Fitting an antibody to the charged sheet of a WGR domain

A β-sheet offers a binder few pockets to fill. On this WGR domain protein from Planctomycetia, the site combined a sheet bearing long arginine side chains with an acidic loop and a glycine-rich loop. An antibody Fv had to accommodate both signs of charge while covering a surface that was, in places, little more than backbone. All structures and outcomes here were computed, by predicting each complex and assessing its interface, and none was measured.

Target sequence: MENLIRLAFEAHSIELNRHRHYEITVGRDLFDDWTVAIRYGRVGAGGQAQRWAAKQTADVKRLVSERLRRRLTAKKRIGCPYRLVMLDSAPGLDAAAWLPRELMARFF

Starting Fv: VH: EVKLVESGPELKKPGETVKISCKASGFTFTDYDINWVKQAPGKGLKWMGWISSYKGYPTYADDFKGRFAFSLETSASTAYLQINNLKNEDTATYFCARNNGFDYVMGYWGQGTTLTVSS VL: DIVMTQAPATLSVTPGDRVSLSCRASQSISKFLYWYQQKSHESPRLLLKYASKSLSGIPSRFSGSGSGSDFTLTINSVEPEDVGMYYCQNNQQSPLTFGGGTKLEIK

A model of the two together, with the target as the first chain:
């Protein structure tokens, strides 16, 4: 089993003393299920962790898109936007097939 | 071979500090998290939290926020558990366990460090 | 926090018996439940992950079932070396809480 895609985002405001991280990991377990794992909280702390399993890649892509769209409302909710700080994918993986390109562009 | 080797038994008095080590070998240390688990004598397992070996970010279960600190020495492939201002209820065996940052499976455990805190 | 409740607290059995250990989560954790065995004076050993998936080297007499909030570990034919504590663990979200354990002992 190994991670296929890992995304990390950070949101920072010096004025509001807000420093957040949000990580998404997508991979395949030893039993051929797809798993989406997140970690989020303050930068410097591990925060919260959650996982979901899905049978189909379409369900995984839908879940990832849903989580990314929620991060786009961060400026209104917490006063600062998330920016992508890391994208890592397995060798030979077509990351574009897994990540909605138009949605990802809004985090650069 | 994946191995986690913890430091030896500790005998302490209330108010003191202890630092337990967990030395890892047989895997790329920065790819995994190290969990800490407490087991008081005759009691069950209690998850204390973990530390990401990637960025050294610790997560603590609520009961372990405050006097407990996780840290890493990446160059020595070693994780640490420090307990400050020791109390009698800290008497327990403390395990380290490895999980990958993806599926949280604690498949590899240290042998445990017995801590006794007595007046 | 997700509370994991195990029952019974103690099982006293005869070698060869088929036994079932219950684990209930306070909310759905899907299949993200892991089972551990801890023999006296040893570290815990992972038996099953994802509620039902056995690991290499685990005897086939150990099996798991359940999803959502109700899970069962079954030992098909108990052997004397199975004496010890059995713990379930929520692995769906942090904190990764353990159940209180079930003690398996031989009559």
């Amino acid at each position: 089993m190994e991670n296929l895609i890992r995304l990390a985002f950070e949101a920072h405001s010096i004025e509001l003393n807000r420093h957040r991280h949000y990580e998404i990991t997508v991979g395949r377990d030893l039993f051929d299920d797809w798993t989406v794992a997140i970690r989020y909280g303050r930068v410097g702390a591990g925060g919260q962790a959650q996982r979901w399993a899905a049978k189909q890649t379409a369900d995984v892509k839908r879940l990832v898109s849903e989580r990314l769209r929620r991060r786009l409302t961060a400026k209104k909710r917490i006063g600062c936007p998330y920016r992508l700080v890391m994208l890592d994918s397995a060798p030979g993986l077509d990351a574009a097939a897994w990540l909605p390109r138009e949605l990802m562009a809004r985090f650069f | 071979e994946v191995k986690l080797v913890e430091s030896g038994p500790e005998l302490k008095k209330p108010g003191e500090t202890v630092k337990i080590s967990c030395k890892a070998s047989g895997f790329t240390f920065t790819d995994y998290d190290i969990n800490w688990v407490k087991q008081a004598p005759g009691k069950g397992l209690k998850w204390m939290g973990w530390i990401s070996s990637y960025k050294g970010y610790p997560t603590y279960a609520d009961d372990f926020k405050g006097r407990f600190a996780f840290s890493l020495e990446t160059s020595a492939s070693t994780a640490y558990l420090q307990i400050n201002n020791l109390k009698n209820e800290d008497t327990a065996t403390y395990f380290c366990a490895r999980n990958n940052g993806f599926d949280y499976v604690m498949g590899y455990w240290g042998q445990g460090t017995t801590l006794t805190v007595s007046s | 926090d997700i509370v994991m409740t195990q029952a019974p607290a103690t099982l006293s059995v005869t070698p060869g018996d088929r036994v079932s250990l219950s684990c209930r989560a306070s909310q759905s954790i899907s299949k993200f439940l892991y089972w551990y065995q801890q023999k006296s004076h040893e570290s815990p050993r992972l038996l099953l992950k994802y509620a039902s998936k056995s690991l290499s080297g685990i005897p086939s007499r150990f099996s798991g079932s359940g999803s959502g909030s109700d899970f069962t570990l079954t030992i098909n034919s108990v052997e004397p070396e199975d004496v010890g504590m059995y713990y379930c663990q929520n692995n769906q979200q942090s904190p990764l809480t353990f159940g209180g354990g079930t003690k398996l002992e031989i009559k």

Numbering runs sequentially along each chain, without an antibody numbering scheme. HC and LC mark the binder's heavy and light chains, and residues with neither label belong to the target. Each candidate was built on the best design so far, called the parent.

The first candidate was HC P58H/G101W. HC P58 had formed a backbone hydrogen bond with G46 in the glycine-rich loop, while HC G101 had no steady contact. The variant showed far poorer predicted binding. It could not be placed on the target with confidence. Proline restrains a backbone and glycine allows tight turns, so either replacement may have distorted its loop.

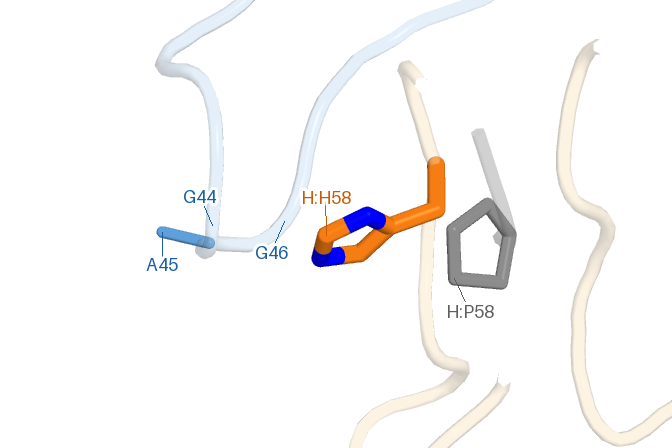
HC P58H beside target G44, A45 and G46, with the old side chain in gray, the new one in orange and target residues in blue. Each close-up shows one of several predicted models, with close polar atoms joined by dashes; only those that persist from model to model count as bonds in the text.

In HC D33Q/Y54G, the aspartate had made a salt bridge with R39, and the tyrosine had no consistent partner. Introducing the pair sharply decreased predicted affinity. No reliable pose emerged. Glutamine cannot balance an arginine's charge, which makes the salt bridge a plausible cause, although removing the tyrosine ring could also have mattered.

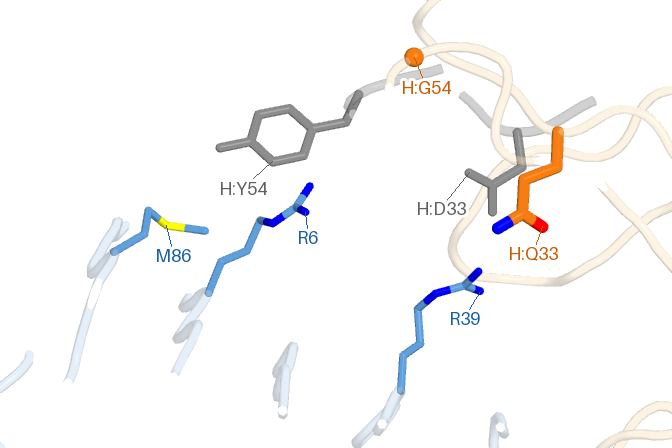
HC D33Q/Y54G with target R6, R39 and M86.

LC F32S/S94D changed two residues along one target strand. LC F32 had rested against R51, W52 and A53, and LC S94 had hydrogen-bonded to Q48 and the backbone of A49. Modelled binding was far weaker than the parent's. The docking was uncertain, perhaps because the pair removed packing surface while putting a charge into a close hydrogen-bonding site.

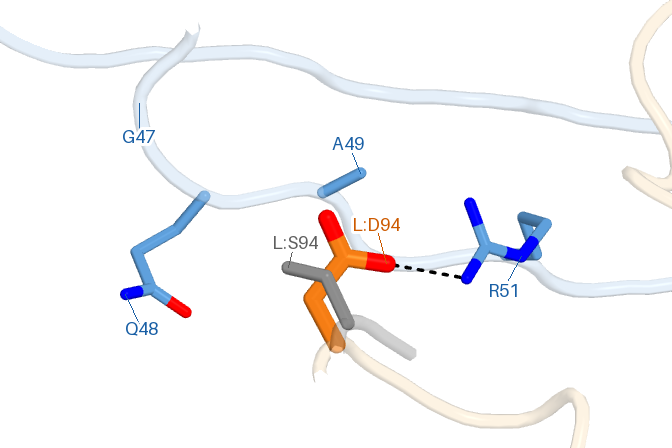
LC S94D with target G47, Q48, A49 and R51.

Next came HC Y54S/Y57E/LC Y34F. HC Y54 had no steady contact, HC Y57 had covered H21, V43, G44 and A45, and LC Y34 had hydrogen-bonded to R51. The variant was predicted to bind much more poorly. It had no dependable pose. Glutamate is an unlikely substitute for a flat ring on that loop, and phenylalanine lacks the hydroxyl to engage R51, but the effects could not be separated.

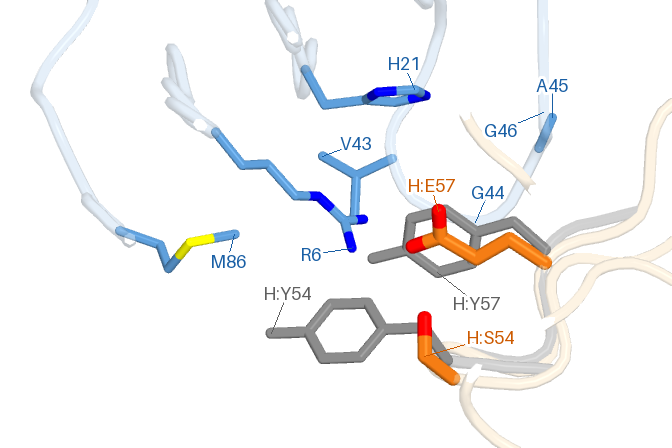
HC Y57E/Y54S laid onto the parent's pose, with target R6, H21, V43 to G46 and M86.

LC F32V, on its own, replaced the ring lying against R51, W52 and A53. It greatly decreased computed affinity. Again the model found no convincing placement, suggesting that the starting design relied on that ring's packing.

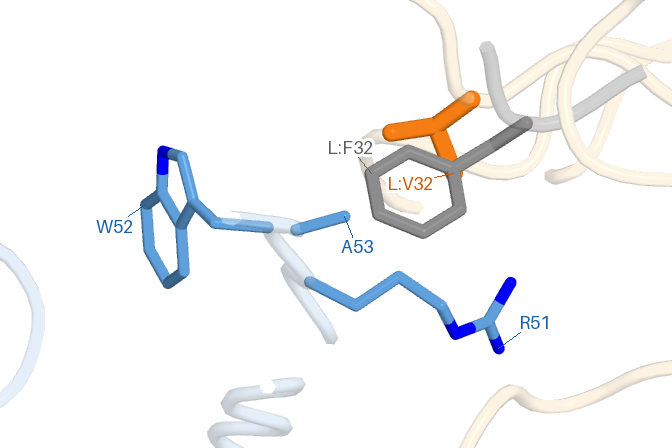
LC F32V with target R51, W52 and A53.

HC Y57F/Y104W/LC K31Y touched three regions. HC Y57 had lain on H21 and V43 to A45, HC Y104 had packed against A49 and R51, and LC K31 had formed salt bridges with D29 and D33. Predicted binding was stronger than the parent's, and all three mutations were carried forward. HC F57 kept the same neighbors, HC W104 added Q50, and LC Y31 traded the salt bridges for packing on A53. LC Y50 gained a hydrogen bond to R51, while LC S94 lost its bond to Q48. Broader aromatic coverage of the strand may have outweighed the lost charge pairs, though no single mutation could be credited.

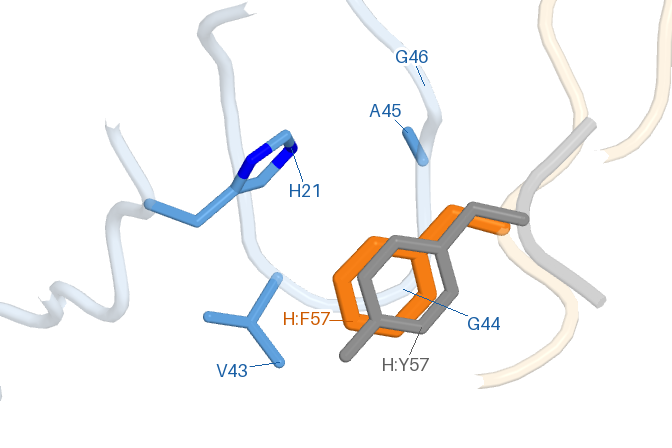
HC Y57F with target H21 and V43 to G46.

LC N91T altered a residue that had hydrogen-bonded to R51. The variant showed better predicted binding and became the parent. Threonine engaged R51 through both side chain and backbone, and the bond from LC S94 to Q48 returned. The shorter, branched side chain may have held this loop in better register with the strand.

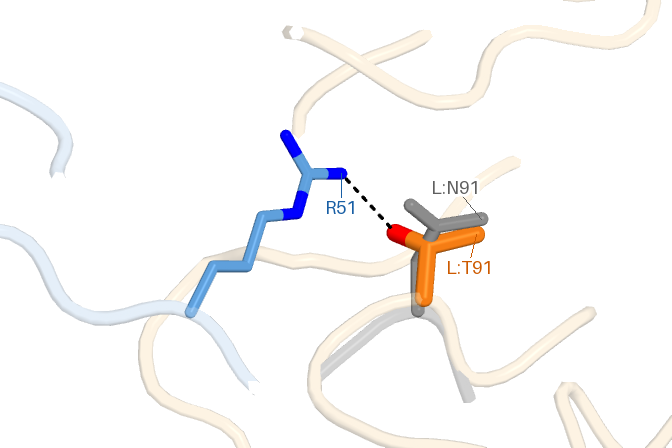
LC N91T with target R51.

Next door, LC Q92R replaced a glutamine that had hydrogen-bonded to the backbone of R51. It left predicted affinity essentially unchanged and was not kept. Arginine preserved those bonds and added packing on R51 and W52, but LC S94 let go of Q48. The position seemed to contribute mainly through backbone pairing, which either residue could supply.

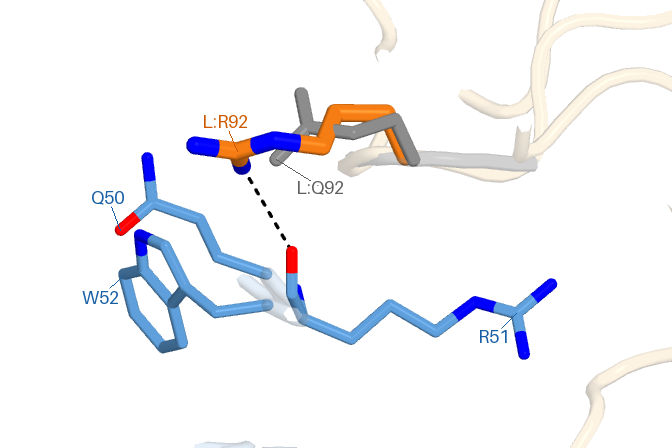
LC Q92R with target Q50, R51 and W52.

HC D103F changed a residue whose backbone had hydrogen-bonded to R51. Modelled binding was on par with that of the parent, which was retained. The bond survived and the ring reached D29 and L30, while HC F102 lost contact with R28. The new packing may simply have offset the old.

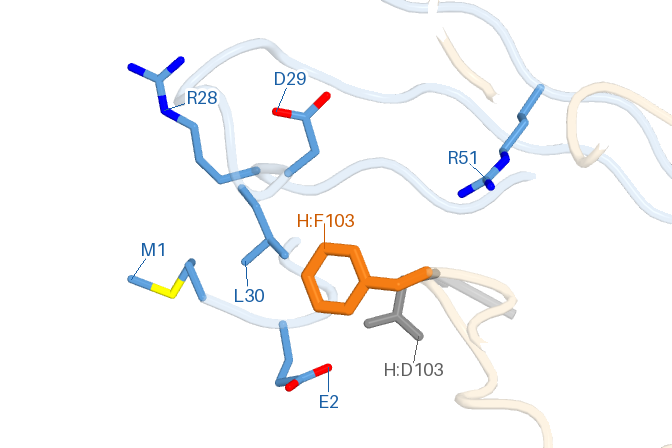
HC D103F with target M1, E2, R28 to L30 and R51.

HC F57Y/LC F32V restored one tyrosine and revisited the valine. In this parent, HC F57 had touched H21 and V43, and LC F32 had packed on T35 and R51 to A53. The variant showed far better predicted binding, and both mutations were kept. HC Y57 extended over G44 and A45, while LC V32 touched only R51. The backbone hydrogen bond of HC F102 moved from R51 to T35, HC D103 came near the like charges of D29 and D32, and LC Y50 and LC Q93 lost, respectively, packing on F31 and a hydrogen bond to Q50.

The same valine had been very damaging in the starting design. The only differences now were HC W104, LC Y31 and LC T91, which may have secured the strand well enough for a smaller residue to permit a new fit. How much of the gain came from the restored tyrosine remained unresolved.

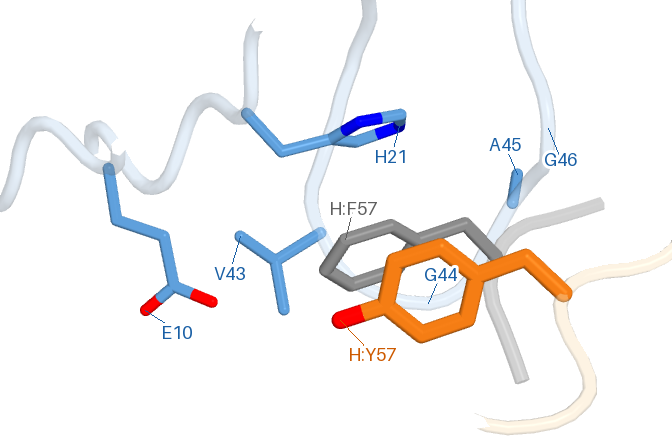
HC F57Y with target E10, H21 and V43 to G46.

HC F102Y added a hydroxyl to a ring that had packed on L4, T25, G27, R28 and T35, with a backbone bond to T35. Computed affinity stayed about the same, so the parent stood. Tyrosine gained a hydrogen bond to D29 but lost L4, and LC Y31 stopped packing on D33. Either ring appeared to suit this patch.

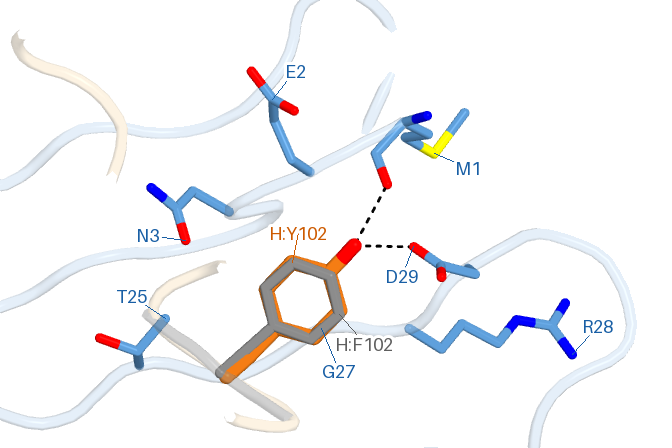
HC F102Y with target M1 to N3, T25 and G27 to D29.

In HC S52N/LC T91N/Q92R, HC S52 had only grazed R39, while LC T91 and LC Q92 had hydrogen-bonded to R51. Predicted binding was far weaker than the parent's. The R51 bonds persisted, HC N52 brushed E23 and R39, and LC R92 packed on W52. HC F102 shifted from L4 toward E2 and N3. Undoing the earlier threonine gain may have contributed, but the contacts did not explain so large a drop.

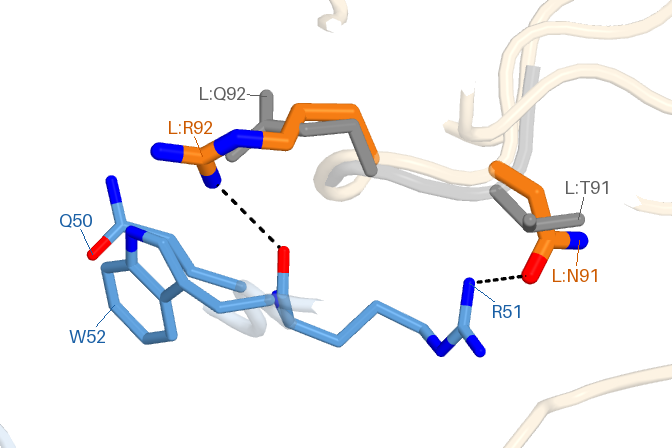
LC T91N/Q92R with target Q50, R51 and W52.

HC T59H replaced a threonine in only faint contact with G46 and G47. The variant showed much poorer modelled binding. Histidine touched those glycines just as lightly, and LC S94 gained packing on A49, so the contacts offered no clear cause. A bulkier side chain may have been awkward beside the loop.

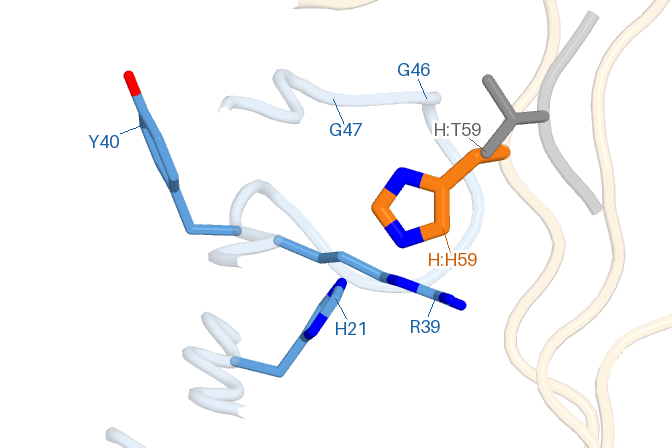
HC T59H with target H21, R39, Y40, G46 and G47.

LC Y34R changed the tyrosine that had hydrogen-bonded to R51. It sharply lowered predicted affinity. The new arginine sat close to R51, probably replacing attraction with repulsion. HC F102 again slid from L4 toward E2 and N3, and although HC D103 moved clear of D29 and D32, that evidently did not compensate.

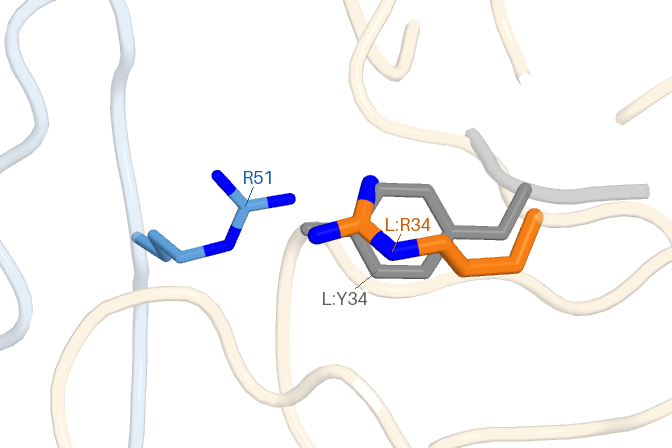
LC Y34R with target R51.

HC Y57F/LC K49A paired a loop mutation with a framework one. HC Y57 had covered H21 and V43 to A45, and LC K49 had formed salt bridges with D29 and D32. Binding was computed to be far weaker than the parent's. HC F57 kept the same contacts, LC A49 touched F31, LC Y50 moved from D32 to D29 and F31, and HC F102 lost L4. The missing salt bridges were a likely cause, but the hydroxyl could also have mattered, since the earlier large gain had included its return.

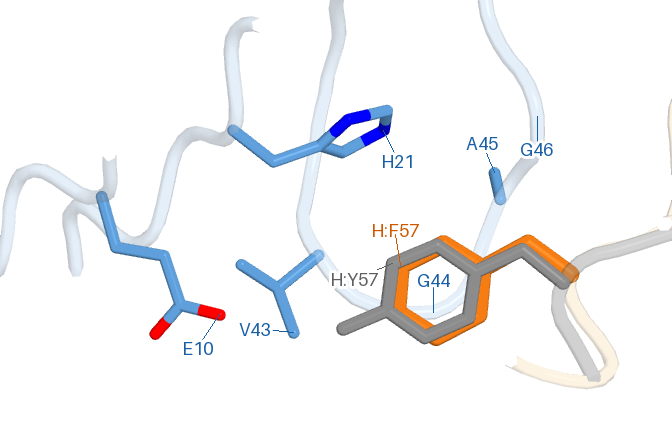
HC Y57F with target E10, H21 and V43 to G46.

The best design overall was therefore the one produced by HC F57Y/LC F32V. It differed from the start by HC Y104W/LC K31Y/F32V/N91T, had a confidently modelled interface and was predicted to bind far better.

Final Fv: VH: EVKLVESGPELKKPGETVKISCKASGFTFTDYDINWVKQAPGKGLKWMGWISSYKGYPTYADDFKGRFAFSLETSASTAYLQINNLKNEDTATYFCARNNGFDWVMGYWGQGTTLTVSS VL: DIVMTQAPATLSVTPGDRVSLSCRASQSISYVLYWYQQKSHESPRLLLKYASKSLSGIPSRFSGSGSGSDFTLTINSVEPEDVGMYYCQNTQQSPLTFGGGTKLEIK

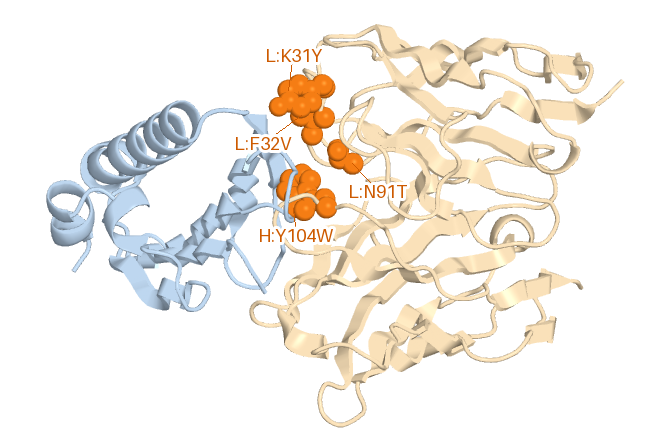
The whole final complex, with the target in pale blue, the binder in pale orange and side chains that differ from the start as orange spheres.

The predictions favored a binder organized around R51 and its strand. That meant neutral hydrogen-bonding side chains at LC Y34, LC Y50 and LC T91, backbone bonds from LC Q92, LC S94 and HC D103, and aromatic cover from HC W104 and LC Y31. Elsewhere, the favored design laid HC Y57 over the glycine-rich loop and a phenylalanine at HC 102 across the sheet, where tyrosine served about equally. It matched charges by pairing HC D33 with R39, HC K55 with E10, and LC K49 with D29 and D32, though none of these pairs was tested alone.

The predictions argued against a positive charge at LC 34 and histidine at HC 59 and, less directly, against removing the charge at HC 33 or LC 49. Extra packing from LC 92 or HC 103 brought no predicted benefit. A small side chain at LC 32 was favored only alongside the other mutations around the R51 strand.